Scientist: The target is a rubrerythrin diiron-binding domain-containing protein from unclassified Lentisphaerota.

Target sequence: MGLIFNAREVFEIAEQIERNGGKFYRHAAQTVKDEKAKKFLLKLAEMEDVHESFFSLLKEKFSPTEEVAGLPDSENQALAYLQAMAEGKVFGNVEDITSKIAPGSSFVDIINTAIGFEKDTIVFFAAIKDLVPQDLGKNNIDSLIREEVSHIAILLGEKAKI

Starting minibinder sequence: DEKEERAERLLRGLMPEAKFTIEQREGQGIDSLKIALSALDSFLNRLKAIKEVFGGKSEEVDEFEEKIKKKMKELYREYLEKIEEERRRRRQ

Folding the sequences together gives this model.
């Protein structure tokens, strides 16, 4: 059925998720009127851009035909989850991101939506971290999970100031 | 050459990211310090990957690693102080 992902495809999906994160934060920044809130959201967008570029760098270490090596016993569950993500249900594609920020959304509404997006990203990274080669990917995926947790903490801290 | 340009852009983006993360977490308490320390450790791991693009040698990466490690030591000392203060309060 063509449902198997190679290592390069796994990183391409991760790259797309981060790219959509950047688009989300930039769209959110256009929605708010307060300049301080706008600058905060744009800084988060830049952080997602860095993550996207990092996945792009990691992706280049794999050939287009290199299969996902060293898959654990749970690979069927991880691959099924990746397939569902690839089908656009949870990736936060551009249409989904745009529809989640209605015109007139409050800054608090935007922060709560952003936290949801960050949580979805963590779930995806957790699903793929054992699918990538340990010396090139697993430690980097674990690091990015910790950074996404930091993004949630940053969002919660900003929410508390309102 | 293109690979090196990408690595340089990643490094330039990572520096503001680290600064912003620290600024948002300083003075927030024990849990905030733990999250900041964890994030700074993750930046060191990303720097390691970026450094590989330069053949394992980069003065700019080494300087940034040193700055991060120095800040982590400062935050860790603050974290230990807050843990000790909380233990004393709980015993009273």
């Amino acid at each position: 059925m063509g449902l198997i992902f190679n290592a390069r495809e796994v990183f391409e999906i991760a790259e797309q998720i981060e790219r959509n994160g950047g688009k989300f934060y930039r769209h959110a920044a256009q929605t708010v009127k307060d300049e301080k809130a706008k600058k905060f959201l744009l800084k988060l967008a830049e952080m997602e851009d860095v993550h996207e570029s990092f996945f792009s760098l990691l992706k280049e270490k794999f050939s287009p035909t290199e299969e996902v090596a060293g898959l654990p016993d749970s690979e069927n569950q991880a691959l099924a989850y990746l397939q569902a993500m690839a089908e656009g249900k949870v990736f936060g594609n551009v249409e989904d991101i745009t529809s989640k920020i209605a015109p007139g959304s409050s800054f608090v509404d935007i922060i709560n939506t952003a936290i949801g997006f960050e949580k979805d990203t963590i779930v995806f990274f957790a699903a793929i971290k054992d699918l990538v080669p340990q010396d090139l990917g697993k430690n980097n995926i674990d690091s990015l999970i910790r950074e996404e947790v930091s993004h949630i903490a940053i969002l919660l801290g900003e929410k508390a100031k309102i | 050459d293109e690979k090196e340009e990408r690595a340089e852009r990643l490094l330039r983006g990572l520096m503001p990211e680290a600064k912003f993360t620290i600024e948002q977490r300083e003075g927030q308490g024990i849990d905030s310090l733990k999250i900041a320390l964890s994030a700074l450790d993750s930046f060191l791991n990303r720097l390691k990957a970026i450094k590989e693009v330069f053949g394992g040698k980069s003065e700019e990466v080494d300087e940034f690693e040193e700055k991060i490690k120095k800040k982590m030591k400062e935050l860790y000392r603050e974290y230990l102080e807050k843990i000790e203060e909380e233990r004393r309060r709980r015993r009273q």

The structures and binding effects we discuss all come from prediction, not from measurement.

The first step is A49F, in the binder's second helix. What does it do?

Colleague: A49 rests against the target's F54. With phenylalanine there, the design ranks far higher. The ring keeps F54 and reaches L58, L136 and N140, probably covering a largely hydrophobic patch that a methyl group leaves open. The binder's I50 also gains contact with the target's F54, while its L10 and V53 lose L57. This becomes the working design.

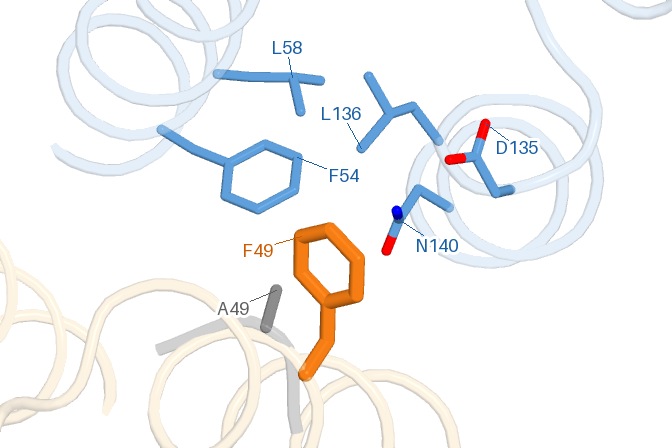
A49F beside target residues F54, L58, D135, L136 and N140, with the old side chain gray, the new one orange and the target's residues blue. In every panel, a dashed line is a polar contact in that particular model; a bond that most other predictions lack is treated as absent in the text.

Scientist: What about S38N together with F49Y?

Colleague: S38 only grazes the target's R146, and F49 sits in the patch just described. The pair ranks worse, so we keep the working design. Both new residues make the same contacts as the old ones, which leaves the drop unexplained. Tyrosine's hydroxyl may be awkward among the leucines, but we cannot separate that from S38N.

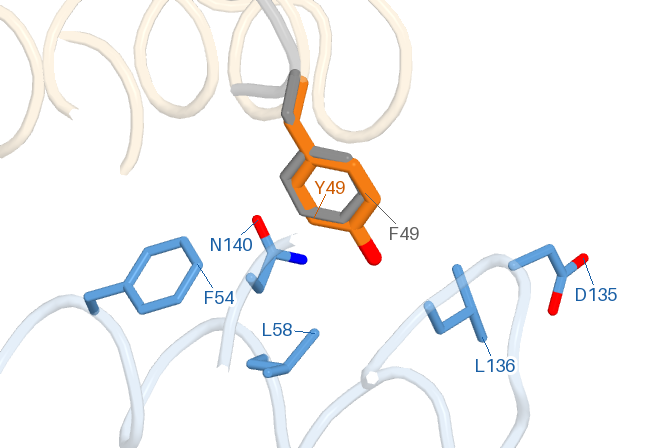
F49Y with the target's F54, L58, L136 and N140.

Scientist: How does R46L fare, also in the second helix?

Colleague: R46 lies along the target's F54 and L144 and forms a salt bridge with E147. Leucine comes out behind in the prediction and is not kept. It touches F54, N140 and S143, but has no charge to offer E147. Losing that pairing is the likely cost.

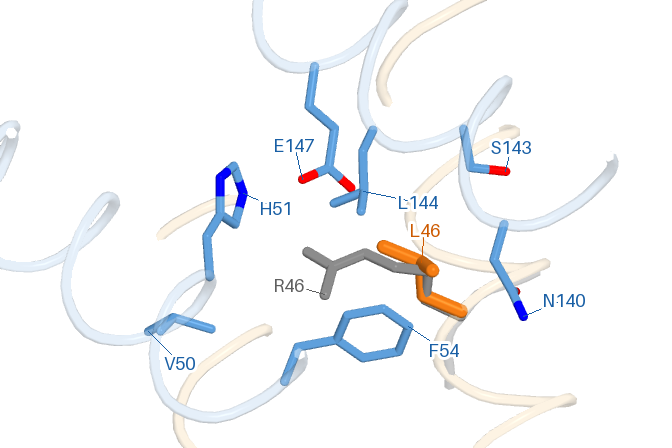
R46L near target residues F54, N140, S143, L144 and E147.

Scientist: And R46M, with a longer, more flexible side chain?

Colleague: It replaces the same arginine, with its nonpolar contacts and salt bridge, and ranks far lower. Methionine retains the target's F54 and L144 and touches S143, but the bridge is gone and the binder's S42 no longer nestles against E147. Imitating arginine's greasy stem is apparently not enough, and R46 stays.

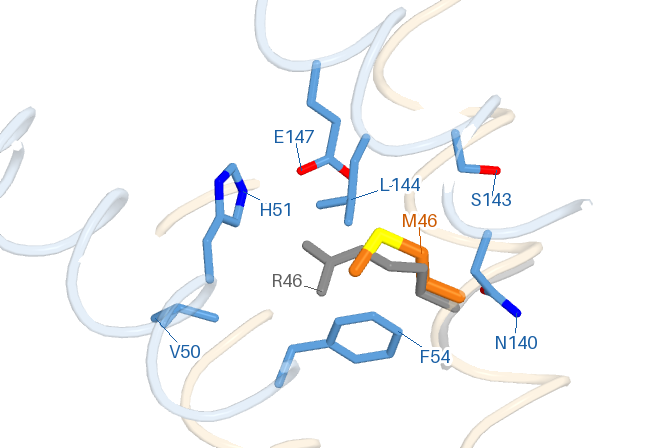
R46M among the target's F54, S143, L144 and E147.

Scientist: K3E reverses a charge near the start of the first helix. What happens?

Colleague: K3 has only a glancing contact with the target's L57 and E60. The mutation is predicted to be tolerated, ranking about the same, and is not carried forward. E3 forms a salt bridge with the target's K61, while the binder's V53 loses contact with that lysine. These may offset each other, or an exposed bridge at the rim may simply be worth little.

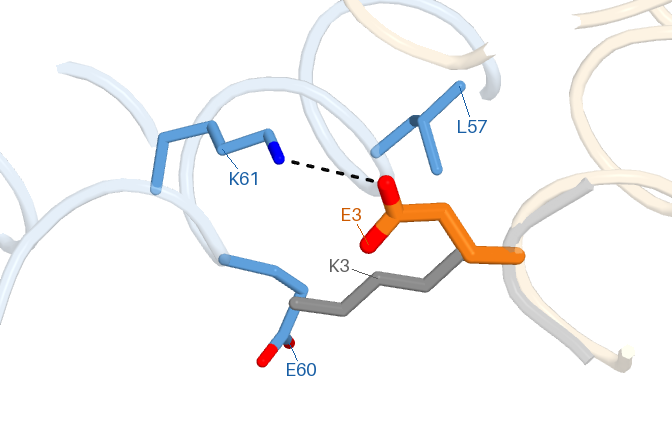
K3E alongside target residues L57, E60 and K61.

Scientist: What comes of F43A in the second helix?

Colleague: The binder's F43 leans on the target's E147. Trimming it to alanine is predicted to be very damaging, so it is dropped. The complex cannot be modelled with confidence, leaving no new contacts to interpret. The contact with E147 seems too modest to explain so much, and the ring may also brace the binder's own helices.

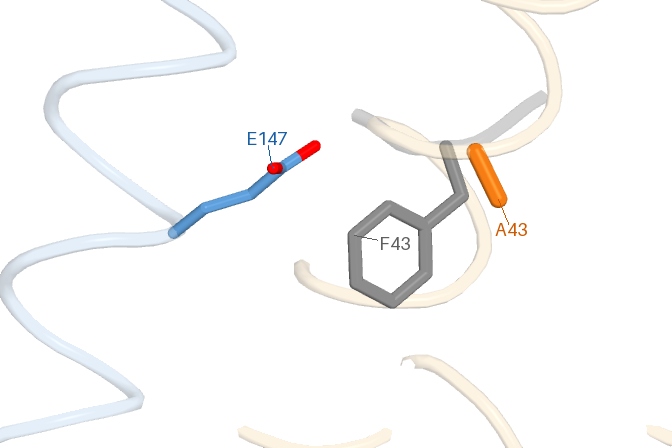
F43A and the target's E147.

Scientist: The next step combines R6H and F49W. What do the old residues touch, and how does it go?

Colleague: R6, in the first helix, hydrogen-bonds to the side chain and backbone of the target's S56 and touches L57. F49 covers F54, L58, L136 and N140. The combination ranks far worse and is set aside. H6 keeps only L57, while W49 trades L136 and N140 for L57 and K61. Tryptophan may be too bulky to sit as phenylalanine does, though the lost hydrogen bonds could matter too.

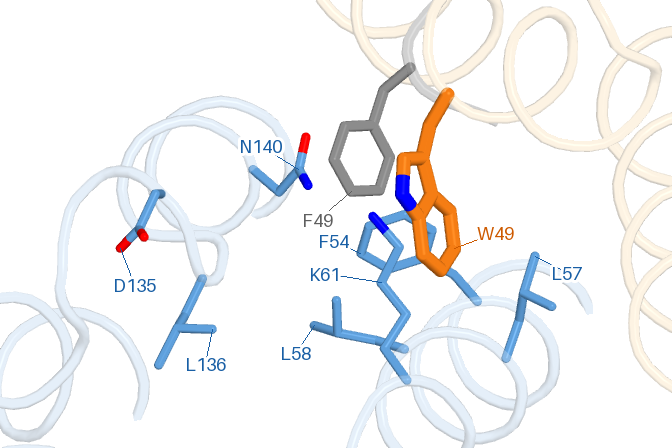
F49W with target residues F54, L57, L58, K61, L136 and N140.

Scientist: How about F49S on its own?

Colleague: That takes the ring out of the same patch, and it is predicted to destabilize the complex substantially. Serine touches the target's F54 and hydrogen-bonds to N140, but cannot reach L58 or L136. The binder's E52 also gains a salt bridge with K61. The new polar contacts seem a poor substitute for buried nonpolar surface, so F49 remains.

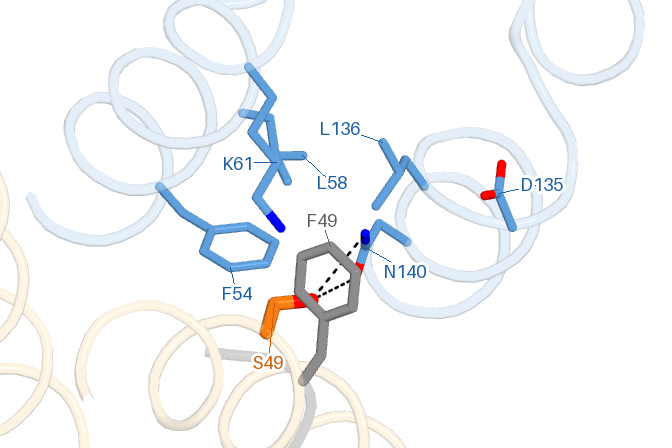
F49S near the target's F54, L58, L136 and N140.

Scientist: Back in the first helix, what does E17S do?

Colleague: E17 touches the target's M47 and hydrogen-bonds to H51 and H151, while lying close to the like-charged E147. Serine comes out ahead in the prediction and joins the working design. Only the M47 contact survives. I infer that relieving the repulsion, or no longer having to bury a carboxylate, outweighs the lost hydrogen bonds.

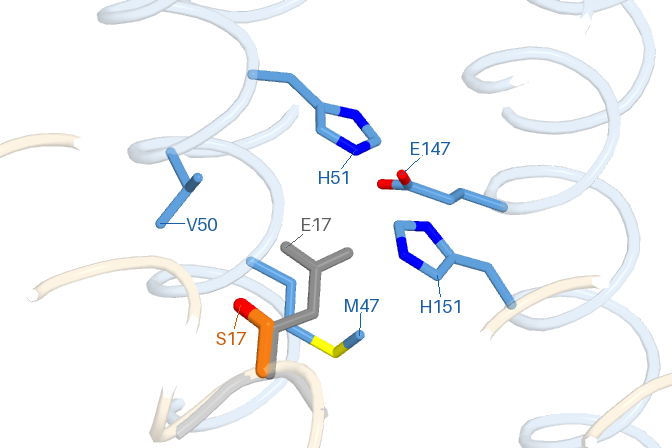
E17S beside target residues M47, H51, E147 and H151.

Scientist: With S17 in place, what is the effect of R46G?

Colleague: R46 still lies on the target's F54 and L144 and pairs with E147. Glycine ranks far lower, with no reliable placement of the binder, and is discarded. It removes the whole side chain and tends to loosen helices, and either effect could contribute.

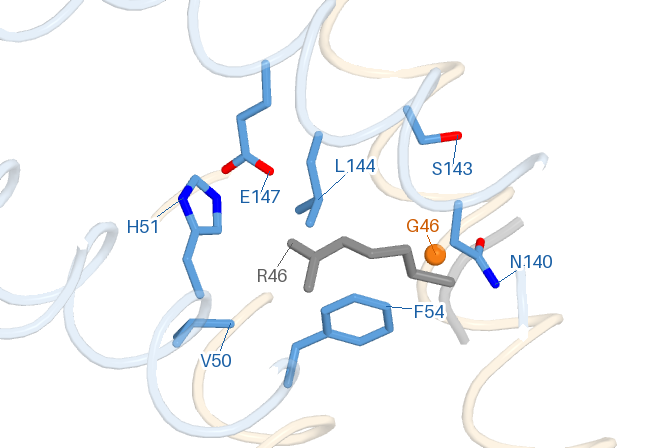
R46G with the target's F54, L144 and E147.

Scientist: And S38D combined with R46F?

Colleague: S38 skims the target's R146, and R46 has the contacts I just gave. This variant falls far behind in the prediction, so neither mutation is kept. D38 makes no salt bridge with R146 and still hardly meets it. F46 holds F54 and L144 without pairing with E147, and the binder's S42 loses its hydrogen bond to that glutamate. This resembles the other arginine replacements, although S38D may share responsibility.

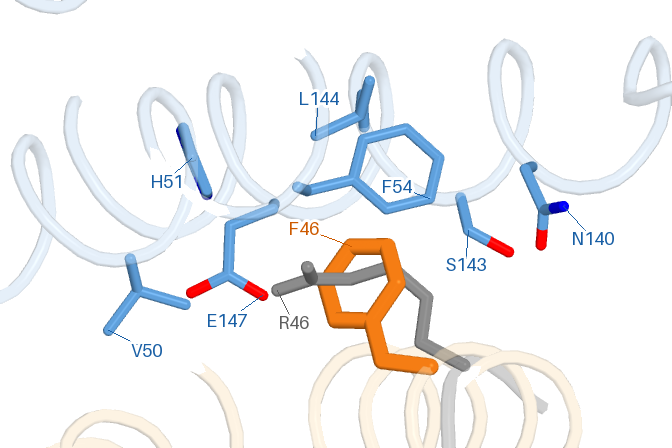
R46F near target residues F54, L144 and E147.

Scientist: What about L14Y in the first helix with L33I in the second?

Colleague: L14 touches the target's V50, while L33 has no lasting contact with the target. Together the mutations rank better, and both enter the working design. Y14 still touches V50 and I33 remains off the interface, but the binder's R46 gains hydrogen bonds to N140 and S143. A subtle repacking may seat the arginine better, though neither mutation can be credited individually.

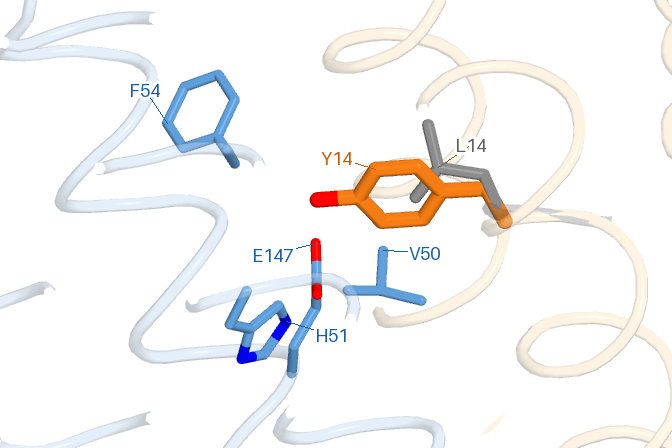
L14Y with the target's V50, H51, F54 and E147.

Scientist: How does R46L behave in this background?

Colleague: The arginine now hydrogen-bonds to the target's N140 and S143, besides touching F54 and L144 and bridging to E147. Leucine ranks far worse and is not adopted. It contacts F54, N140, S143 and L144, but can make neither the hydrogen bonds nor the bridge. The drop is steeper than before, plausibly because there is now more to lose.

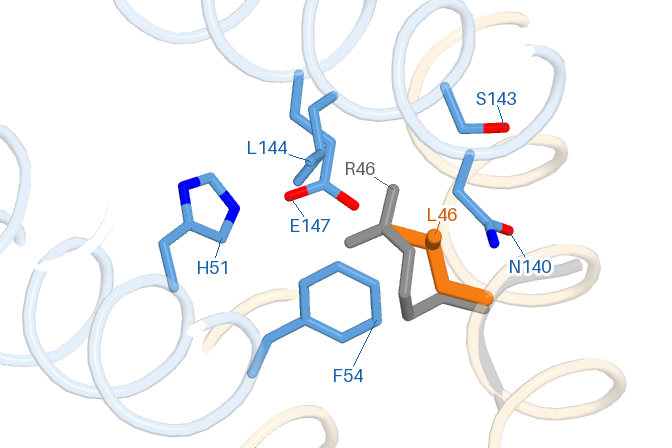
R46L among target residues F54, N140, S143, L144 and E147.

Scientist: And F43A in the current working design?

Colleague: The binder's F43 still rests against the target's E147. Alanine is again predicted to be severely damaging, so phenylalanine stays. A43 scarcely reaches E147, the binder's S17 loses the target's M47, and R46 loses its hydrogen bond to N140. Those wider changes suggest that the ring helps hold other interface residues in position.

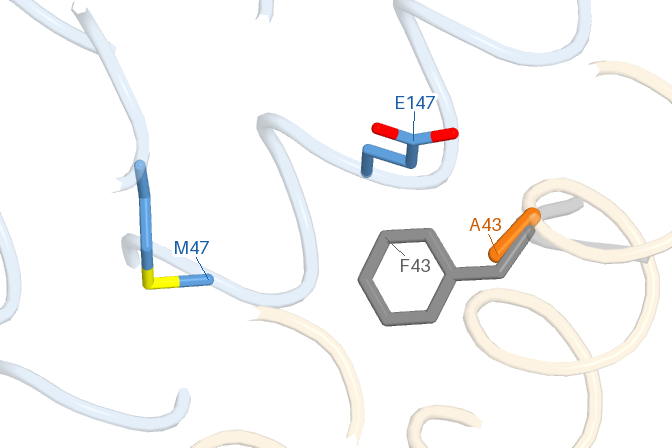
F43A with the target's M47 and E147.

Scientist: What happens with I35V, early in the second helix?

Colleague: I35 lies across the target's V149, S150 and A153. Valine leaves the ranking essentially unchanged, and the working design keeps isoleucine. The shorter side chain holds V149 and S150 but loses A153, while the backbone of the binder's S38 gains a hydrogen bond to R146. The extra carbon appears to matter little.

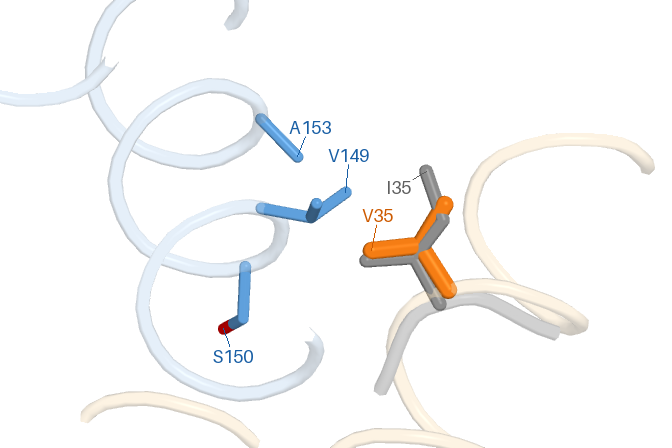
I35V beside target residues V149, S150 and A153.

Scientist: What does the charge reversal R46E do?

Colleague: It replaces the arginine that covers the target's F54 and L144 and bonds with N140, S143 and E147. The design ranks far lower and is left behind. No trustworthy binding arrangement emerges, but glutamate would presumably face E147, turning attraction into repulsion.

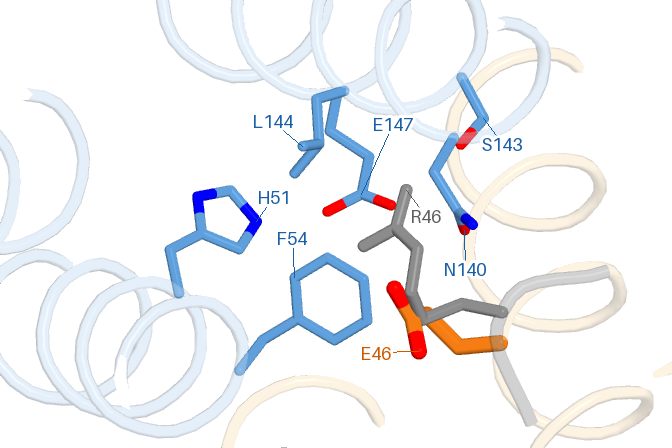
R46E, overlaid on the earlier design's pose, with the target's F54, N140, S143, L144 and E147.

Scientist: And I35V together with R46L?

Colleague: I35 spans the target's V149, S150 and A153, and R46 has that same network around E147. The pair comes out far behind in the prediction and is not kept. V35 retains only S150, while L46 touches F54, N140, S143 and L144 without any polar bonds. Since I35V alone is neutral and R46L alone ranks far worse, losing arginine is probably the main cause.

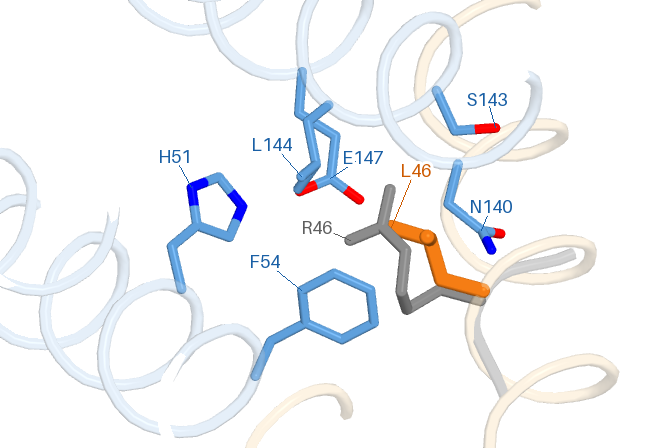
R46L, from the variant that also carries I35V, near target residues F54, N140, S143, L144 and E147.

Scientist: Which design is best overall?

Colleague: The one carrying A49F, E17S, L14Y and L33I. It ranks far above the start, and its interface is predicted with confidence.

Final sequence: DEKEERAERLLRGYMPSAKFTIEQREGQGIDSIKIALSALDSFLNRLKFIKEVFGGKSEEVDEFEEKIKKKMKELYREYLEKIEEERRRRRQ

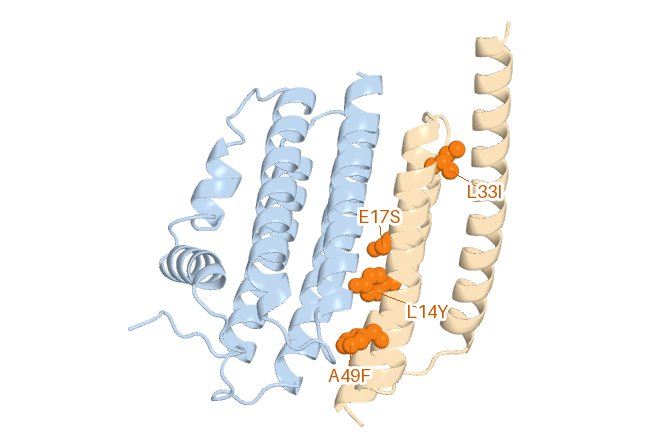
The whole final complex, with the target pale blue, the binder pale orange and side chains that differ from the start as orange spheres.

Scientist: So what does this target want from a binder?

Colleague: The predictions favor phenylalanine at binder position 49, covering the target's F54, L58 and L136. Alanine and serine do much worse, and tyrosine and tryptophan also fall behind, although each comes with another mutation. Position 46 calls for arginine, whose stem meets the target's F54 and L144 while its tip engages E147, N140 and S143. Position 43 favors its phenylalanine, perhaps as a structural support.

Near the target's E147, a small neutral serine at binder position 17 is preferred to glutamate. Y14 and I33 are favored as a pair, while position 35 accepts isoleucine or valine and position 3 tolerates either charge. The binder's L10 and F20 also make broad nonpolar contacts in the model, around the target's V50 and M47 respectively, but no step tests them.

Going by the predictions, avoid acidic side chains facing E147, avoid shrinking the binder's F43 or F49, and do not trade R46's charge and hydrogen bonds for nonpolar contact alone.